# An antibody Fv at the helical face of a Mos1 transposase HTH domain protein

The binder covers a patch of short helices and connecting loops on its target, a Mos1 transposase HTH domain-containing protein from Bilateria. This surface mixes basic and acidic side chains with nonpolar ones. All structures are modelled, and computation, not experiment, decides whether a change strengthens, weakens or maintains binding.

Target sequence: MQRSLEQRMAIKFCVKLEKTAAETIPMLRKAFGVDCLSDRQIFRWHKAFAESREDVNDENRAGRPSTSSSDDNVKRVRDLLNTDRRLSVRLISEILDITKTIVHEIVSC

Starting Fv: VH: EVQLVESGGGLVQPGRSLRLSCTTSGFTFRNTRISWFRQAPGKGLEWVGFIWGTGDDATAEYAAFVKGRFTISRDDSRSIAYLQMTSLKPEDTAVYYCSRPDDSTGLLVYWGQGTLVTVSS VL: DILMTQTPLSLSVTPGQPASISCKSSQSLLDDDGINALYWYLQKPGQSPQLLIYEASNRYSGVPERFSGSGSGTDFTLKIRRVEAEDVGVYYCMQELHYPHTFGQGTKVEIK

The predicted pose of the binder on its target:
């Protein structure tokens, strides 16, 4: 599970760089070797992230409830840090009920 | 539409060389992985290798039985992939197919018609 | 390498009757997303392979509803509910979980 999560984040990074799935697959195979996700797994995750990125870029989030949007989490973390920049990843995670991993990714950008 | 056409097959003596071509059209060749498969007479399909379309290195991977005898390459300006075969053996006798995935699904659905290579004394 | 074993290797079917083809893999094809990396191809006489079923149970676009796939892990089945004359050819299972991608030996389907 943790190894798969690492590769999913690498795929998301490639999507942000506007790499195609066809470009992303060989990059992951080079980086992860024998532990690399299958080509179809990479394609499915790439497509999912690309479609989620497109949804997030819509001007309004009209009509659809979302309990765990990554953009909502980024805003909440940023807003909290703007009030107190000394907050640790652990404390932010507890205050906002967002996993430490997600908080760390947001702060590290 | 998407087309792949293999050519260059024929009768060759053992120990000789032959280059197969996979001529493509109807898609953006530069970013596309191109795979080679073969099918010996009366036998099933067997993966030979493929070449990535990464642009930087266009690196290739091969099945173990190749043992350095075959080289896959590409000419992006002409939209052609090649299978260079050397040190041919009778067991290399097969119909050779090139293939590529569909860009919108990632599924391996485009195949050429095949070209026959016969390695015989 | 993942070994793929098909049974039967040959099958003669009366038109309109069902056909069933088994594929067993030497290791699980279930990926960590819960999806089986198992594919079924048909090679009709004189033609190149065509995709029928992807990821064990999904029919590819344009494939008739009489074709269905099932199974998980190491045991998979392709079924043709009512075989038609156009269904003759060799059926292959193939895995894409790990390189090298490997095929079963093929199952030749003929009309009686």
């Amino acid at each position: 599970m943790q190894r798969s999560l690492e590769q999913r984040m690498a795929i998301k990074f490639c999507v942000k760089l506007e790499k195609t799935a066809a470009e992303t697959i060989p990059m992951l195979r080079k980086a992860f070797g024998v532990d690399c996700l299958s080509d179809r797994q990479i394609f499915r995750w790439h497509k999912a992230f690309a479609e989620s990125r497109e949804d997030v870029n819509d001007e309004n989030r009209a009509g659809r409830p979302s309990t765990s949007s990554s953009d909502d989490n980024v805003k909440r973390v940023r807003d909290l840090l703007n009030t107190d920049r000394r907050l640790s990843v652990r404390l932010i995670s507890e205050i906002l009920d967002i996993t430490k991993t997600i908080v760390h990714e947001i702060v590290s950008c | 539409e998407v087309q792949l056409v293999e050519s260059g097959g024929g009768l060759v003596q053992p120990g000789r060389s032959l280059r197969l071509s996979c001529t493509t059209s109807g898609f953006t060749f530069r970013n596309t992985r191109i795979s080679w498969f073969r099918q010996a007479p009366g036998k099933g399909l067997e993966w030979v290798g493929f070449i990535w379309g990464t642009g930087d290195d266009a690196t290739a991977e091969y099945a173990a039985f190749v043992k350095g005898r075959f080289t896959i390459s590409r000419d992006d300006s002409r939209s052609i992939a090649y299978l260079q075969m050397t040190s041919l053996k009778p067991e290399d006798t097969a119909v050779y197919y090139c293939s590529r995935p569909d860009d919108s699904t990632g599924l391996l659905v485009y195949w050429g018609q095949g070209t026959l290579v016969t390695v015989s004394s | 390498d993942i070994l793929m074993t098909q049974t039967p290797l040959s099958l003669s079917v009366t038109p309109g009757q069902p056909a069933s083809i088994s594929c067993k893999s030497s290791q699980s094809l279930l990926d960590d997303d819960g999806i089986n990396a198992l594919y079924w191809y048909l090679q009709k006489p004189g033609q190149s392979p065509q995709l029928l079923i992807y990821e064990a149970s999904n029919r590819y676009s344009g494939v008739p509803e009489r074709f269905s796939g099932s199974g998980s892990g190491t045991d998979f089945t392709l079924k043709i509910r009512r075989v038609e004359a156009e269904d003759v050819g060799v059926y292959y299972c193939m895995q894409e979980l790990h390189y090298p991608h490997t095929f079963g030996q093929g199952t030749k389907v003929e009309i009686k």

Binder residues are marked HC (heavy chain) or LC (light chain), and unmarked residues belong to the target. Numbering is sequential along each chain and follows no antibody scheme. Each step alters the running best, which is replaced only when a variant outranks it.

## The CDR-H2 and CDR-L1 loops

The model's output for HC W52F, in CDR-H2, is essentially unaltered binding. Tryptophan lies against I25, P26 and R29, whereas phenylalanine reaches only the latter two. HC T54 also loses P26, while HC D57 gains a salt bridge to K30, which may compensate. Tryptophan stays.

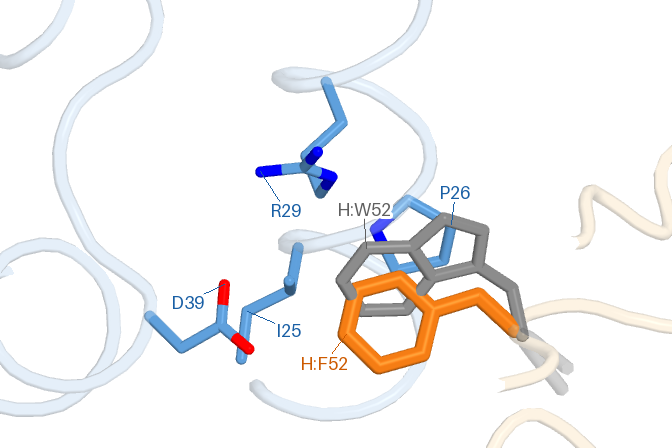
HC W52F near I25, P26, R29 and D39, with the old binder overlaid on the new pose, the old side chain gray, the new orange and target residues blue. Only one of the repeated predictions is pictured each time, with dashes for its possible hydrogen bonds; the text goes by what most predictions agree on, which may be fewer bonds.

Taken alone, the LC D32S variant, in CDR-L1, is predicted to bind more tightly than the running best. Aspartate hydrogen-bonds to S4 and Q41, and serine retains only the Q41 bond, so the contacts do not explain the gain. Removing a charge between LC D31 and LC D33 perhaps eases repulsion within the loop. Serine is carried forward.

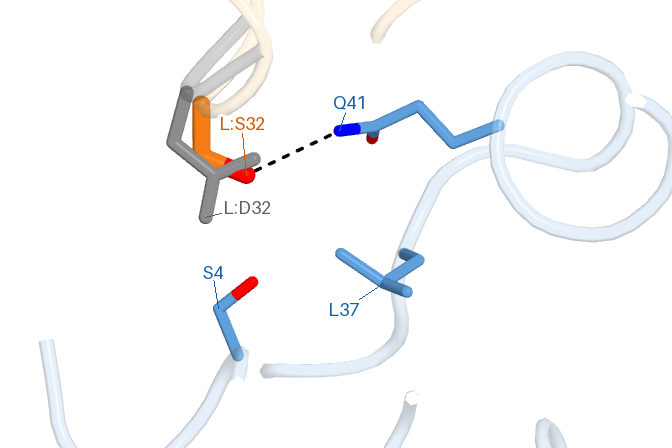
LC D32S beside S4, L37 and Q41.

Our model suggests that HC T54L does not affect recognition of the target. Threonine grazes P26 and leucine grazes E23, so the added nonpolar bulk apparently finds little to bury. The change is not kept.

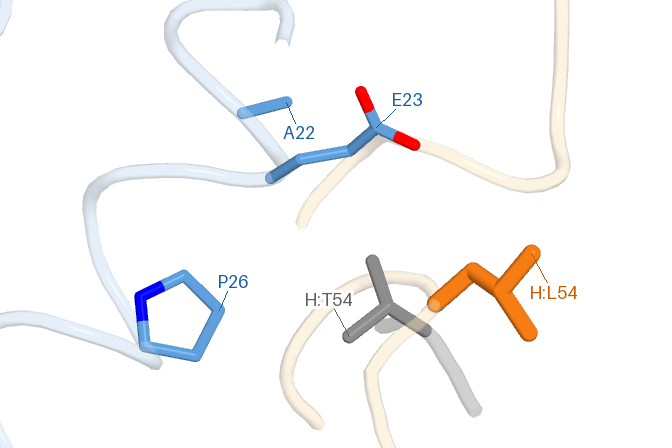
HC T54L near A22, E23 and P26.

With LC S32V, the binder likely ranks below the running best. Valine cannot hydrogen-bond to Q41 and instead rests against R3, S4 and L37. The pose shifts, bringing new contacts elsewhere but separating HC W52 from R29 and LC D31 from Q41 and its salt-bridge partner R44. The new packing seems a poor exchange, and serine stays.

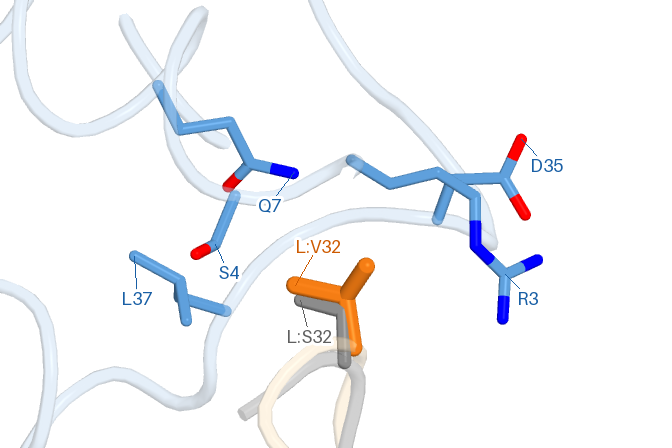
LC S32V among R3, S4, Q7, D35 and L37, with the old binder overlaid on the new pose.

## Around target S38, D39 and F43

Against the running best, HC R33N in CDR-H1 is predicted to leave a poorer binder. Arginine forms a salt bridge with D39, while the shorter, neutral asparagine makes no lasting contact. Reach and positive charge probably both matter, and arginine is retained.

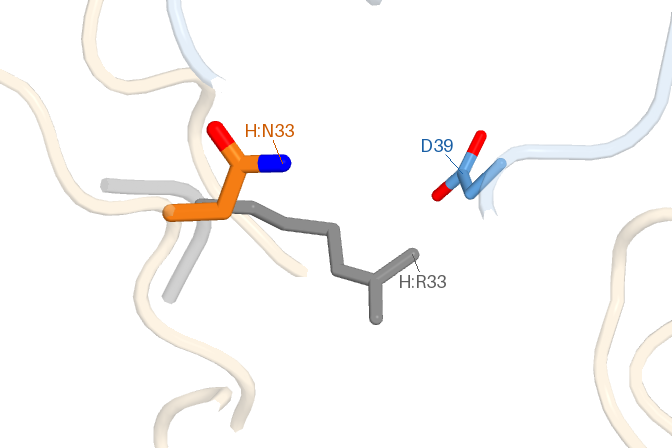
HC R33N and target D39.

For LC L97T, in CDR-L3, the model returns severely impaired binding. Both side chains only brush S38, although HC W52 loses its contact with R29. These small differences hardly account for so large a drop. Leucine, which is kept, may support the arrangement of the loops.

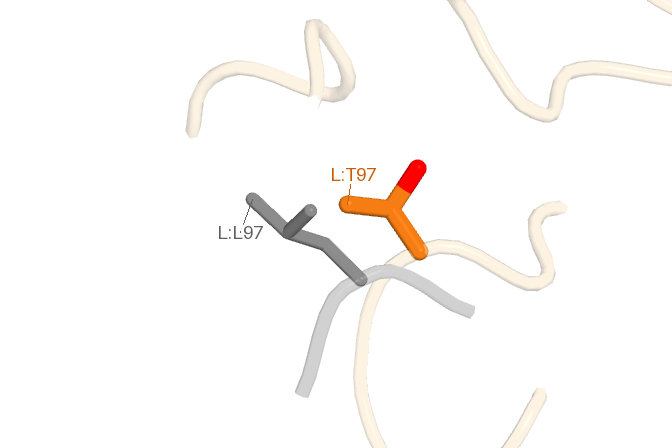
LC L97T, with no target residue close enough to draw.

On its own, the HC D102V variant, in CDR-H3, is expected to bind far less tightly than the running best. Aspartate only skims F43, yet with valine the model cannot place the binder reliably, so the new contacts are unknown. A role in shaping the loop is plausible, and aspartate remains.

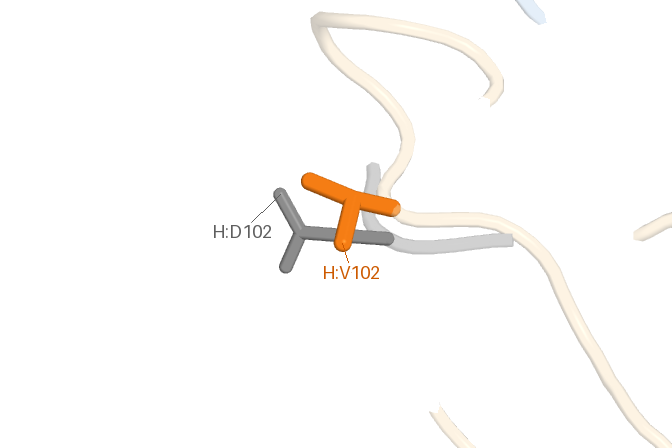
HC D102V overlaid on the earlier design's pose, with no target residue near enough to draw.

## The CDR-H1 and CDR-L1 side chains

The model suggests that HC N31V, in CDR-H1, leaves recognition much as it was. Asparagine and valine both lie against E23, so this contact seems not to need the amide. The change is set aside.

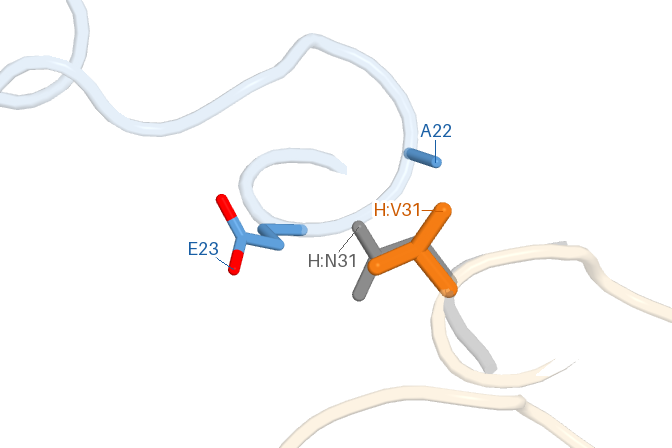
HC N31V near A22 and E23, with the old binder overlaid on the new pose.

Carrying LC S32R, the binder likely falls below the running best. The hydrogen bond to Q41 gives way to glancing contact with R3, S4 and Q41, and the new positive charge sits near that of R3. Serine stays, and its advantage over aspartate, valine and arginine suggests a site suited to a small, neutral, polar residue.

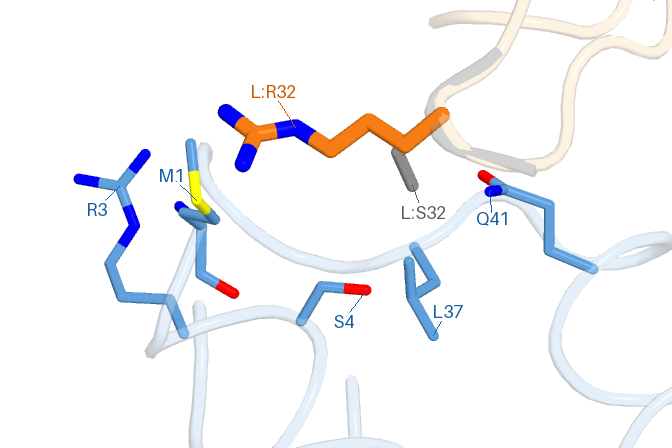
LC S32R near R3, S4, L37 and Q41.

LC D31E is predicted to yield a poorer binder than the running best. Glutamate preserves the Q41 contact and the R44 salt bridge and adds a hydrogen bond to S38. However, LC D33 loses its hydrogen bonds to Q41 and W45. The longer side chain appears to unsettle its neighbour, and aspartate is kept.

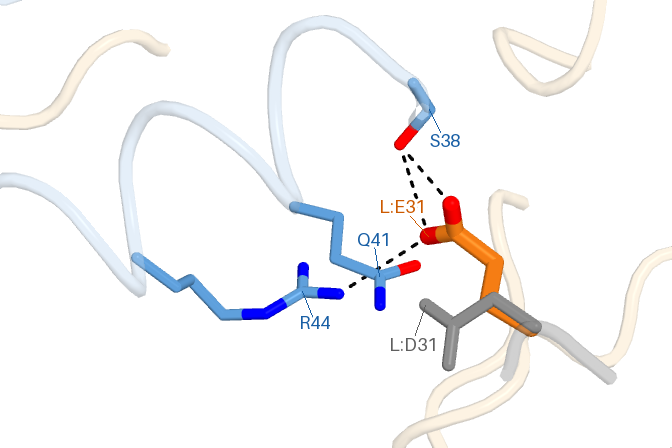
LC D31E with S38, Q41 and R44.

## The heavy chain along the target helices

The model's output for HC G106Y, in CDR-H3, is improved binding. Glycine scarcely meets R40 and F43, whereas tyrosine nestles against I25, D39, R40 and F43, probably filling vacant space between the helices. The pose shifts: HC T54 reaches A22, HC W52 leaves R29, and LC D31 trades Q41 and R44 for L37 and a hydrogen bond to the S38 backbone. Tyrosine is carried forward.

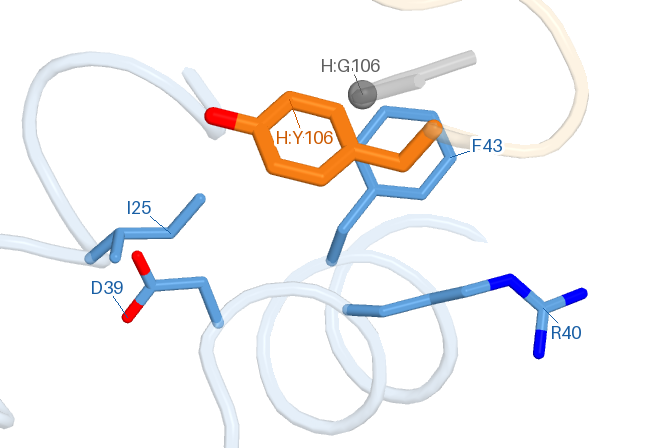
HC G106Y among I25, D39, R40 and F43.

Taken alone, the HC T54K variant is predicted to bind less tightly than this new running best. Threonine now lies against A22 and E23. Lysine forms a salt bridge with E23 but gives up A22, and LC D31 loses packing with S38. The ion pair, perhaps exposed to solvent, seems not to repay these losses, so threonine stays.

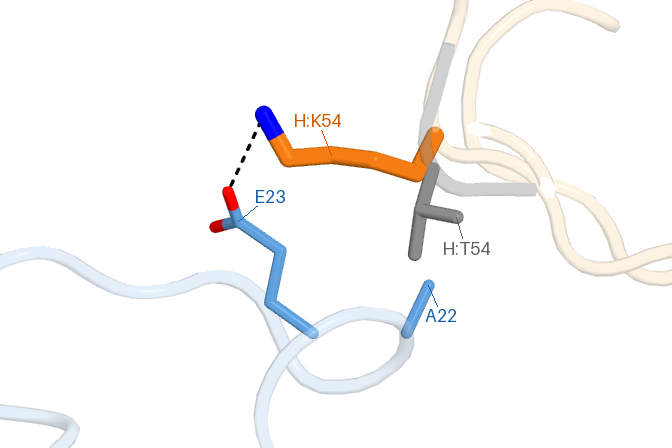
HC T54K beside A22 and E23.

Our model suggests that HC Y106F makes no appreciable difference to recognition. Phenylalanine meets the same target residues as tyrosine, and HC W52 additionally reaches A22. The ring therefore appears to supply the benefit, with the hydroxyl dispensable. Tyrosine is retained.

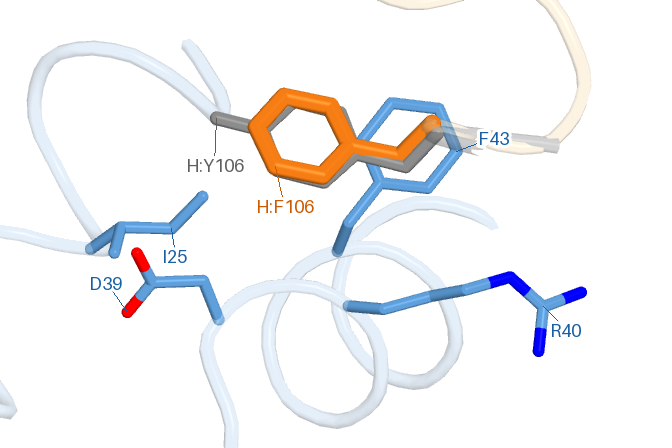
HC Y106F among I25, D39, R40 and F43.

## The light-chain tyrosines and CDR-H3

With LC Y99F, in CDR-L3, the binder likely ranks alongside the running best. Phenylalanine keeps R29 but loses both the packing and the hydrogen bond with D39. HC W52 regains R29, while HC T54 leaves A22. The hydrogen bond seems expendable, though the change is not adopted.

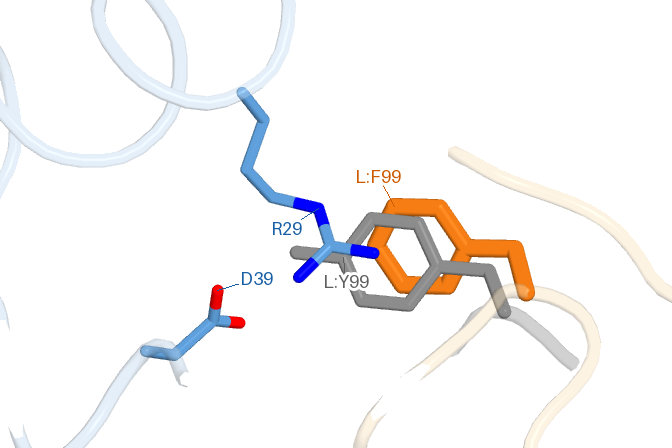
LC Y99F with R29 and D39.

LC Y39F, in CDR-L1, is predicted to leave the binder about as good as the running best. Tyrosine only grazes R40 and phenylalanine has no persistent contact, so there is presumably little to lose. Tyrosine remains.

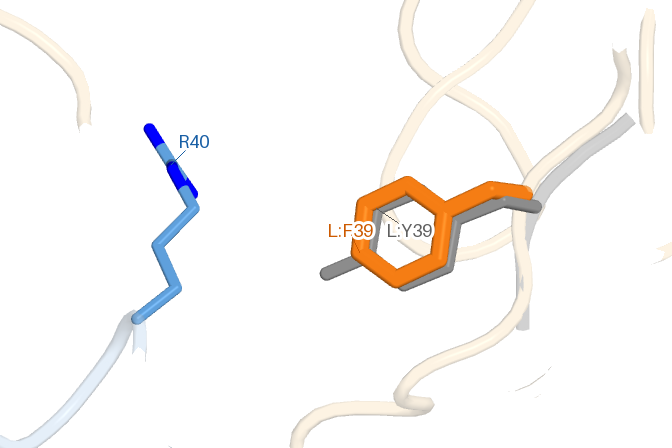
LC Y39F near R40.

For the framework change LC Y54W, the model returns essentially unaltered binding. Either ring lies against R40, as aromatic faces often do with arginine, although LC D31 loses packing with S38. The larger ring offers no evident advantage and is not kept.

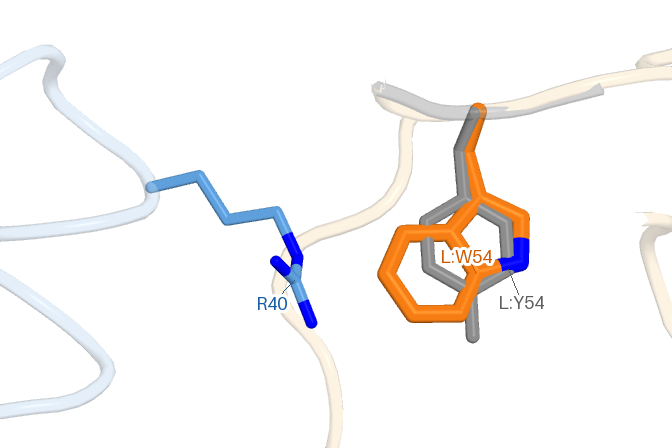
LC Y54W beside R40.

By itself, the HC D103E variant, in CDR-H3, is expected to bind about as tightly as the running best. Both acids merely brush F43, and the extra methylene finds no new partner. Aspartate stays.

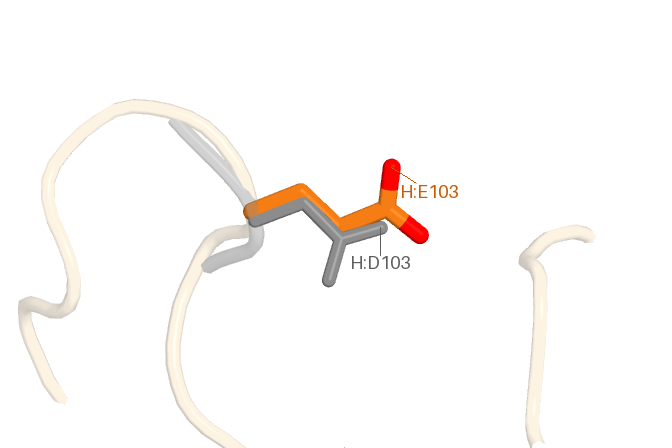
HC D103E, with no target residue close enough to draw.

## The complete interface

The best design overall carries LC D32S and HC G106Y. It is predicted to bind far better than the starting Fv, and its interface is modelled with confidence.

Final Fv: VH: EVQLVESGGGLVQPGRSLRLSCTTSGFTFRNTRISWFRQAPGKGLEWVGFIWGTGDDATAEYAAFVKGRFTISRDDSRSIAYLQMTSLKPEDTAVYYCSRPDDSTYLLVYWGQGTLVTVSS VL: DILMTQTPLSLSVTPGQPASISCKSSQSLLDSDGINALYWYLQKPGQSPQLLIYEASNRYSGVPERFSGSGSGTDFTLKIRRVEAEDVGVYYCMQELHYPHTFGQGTKVEIK

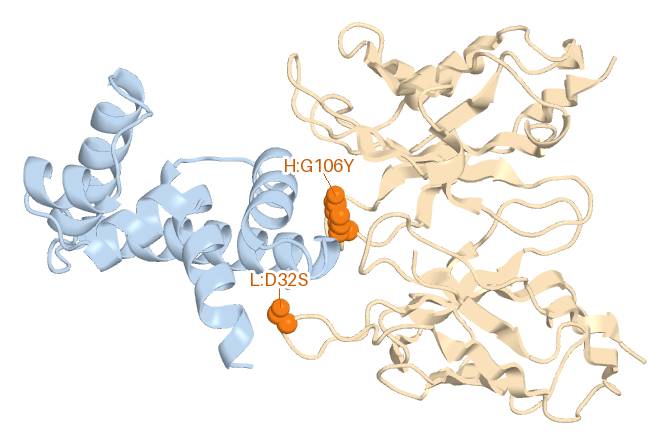
The final complex, with the target pale blue, the binder pale orange and the side chains that differ from the start as orange spheres.

The predictions favor an aromatic ring at HC 106, against I25, D39, R40 and F43, and an arginine at HC 33 to pair with D39. At LC 32 they favor serine, which in the final pose hydrogen-bonds to Q7 and the D35 backbone. Its neighbours also carry the interface: LC D31 bonds to S38, and LC D33 to S4, Q41 and W45. LC E55 forms salt bridges with R40 and R44, although neither it nor LC D33 is tested by a change.

The aromatic exchanges at HC 52, LC 39, LC 54 and LC 99 are tolerated without predicted gain. The model disfavors valine or arginine at LC 32, a longer acid at LC 31 and lysine at HC 54, even where these add contacts. Above all, the predictions favor preserving LC L97 and HC D102, whose replacements bring the largest losses despite their slight contact with the target when tested.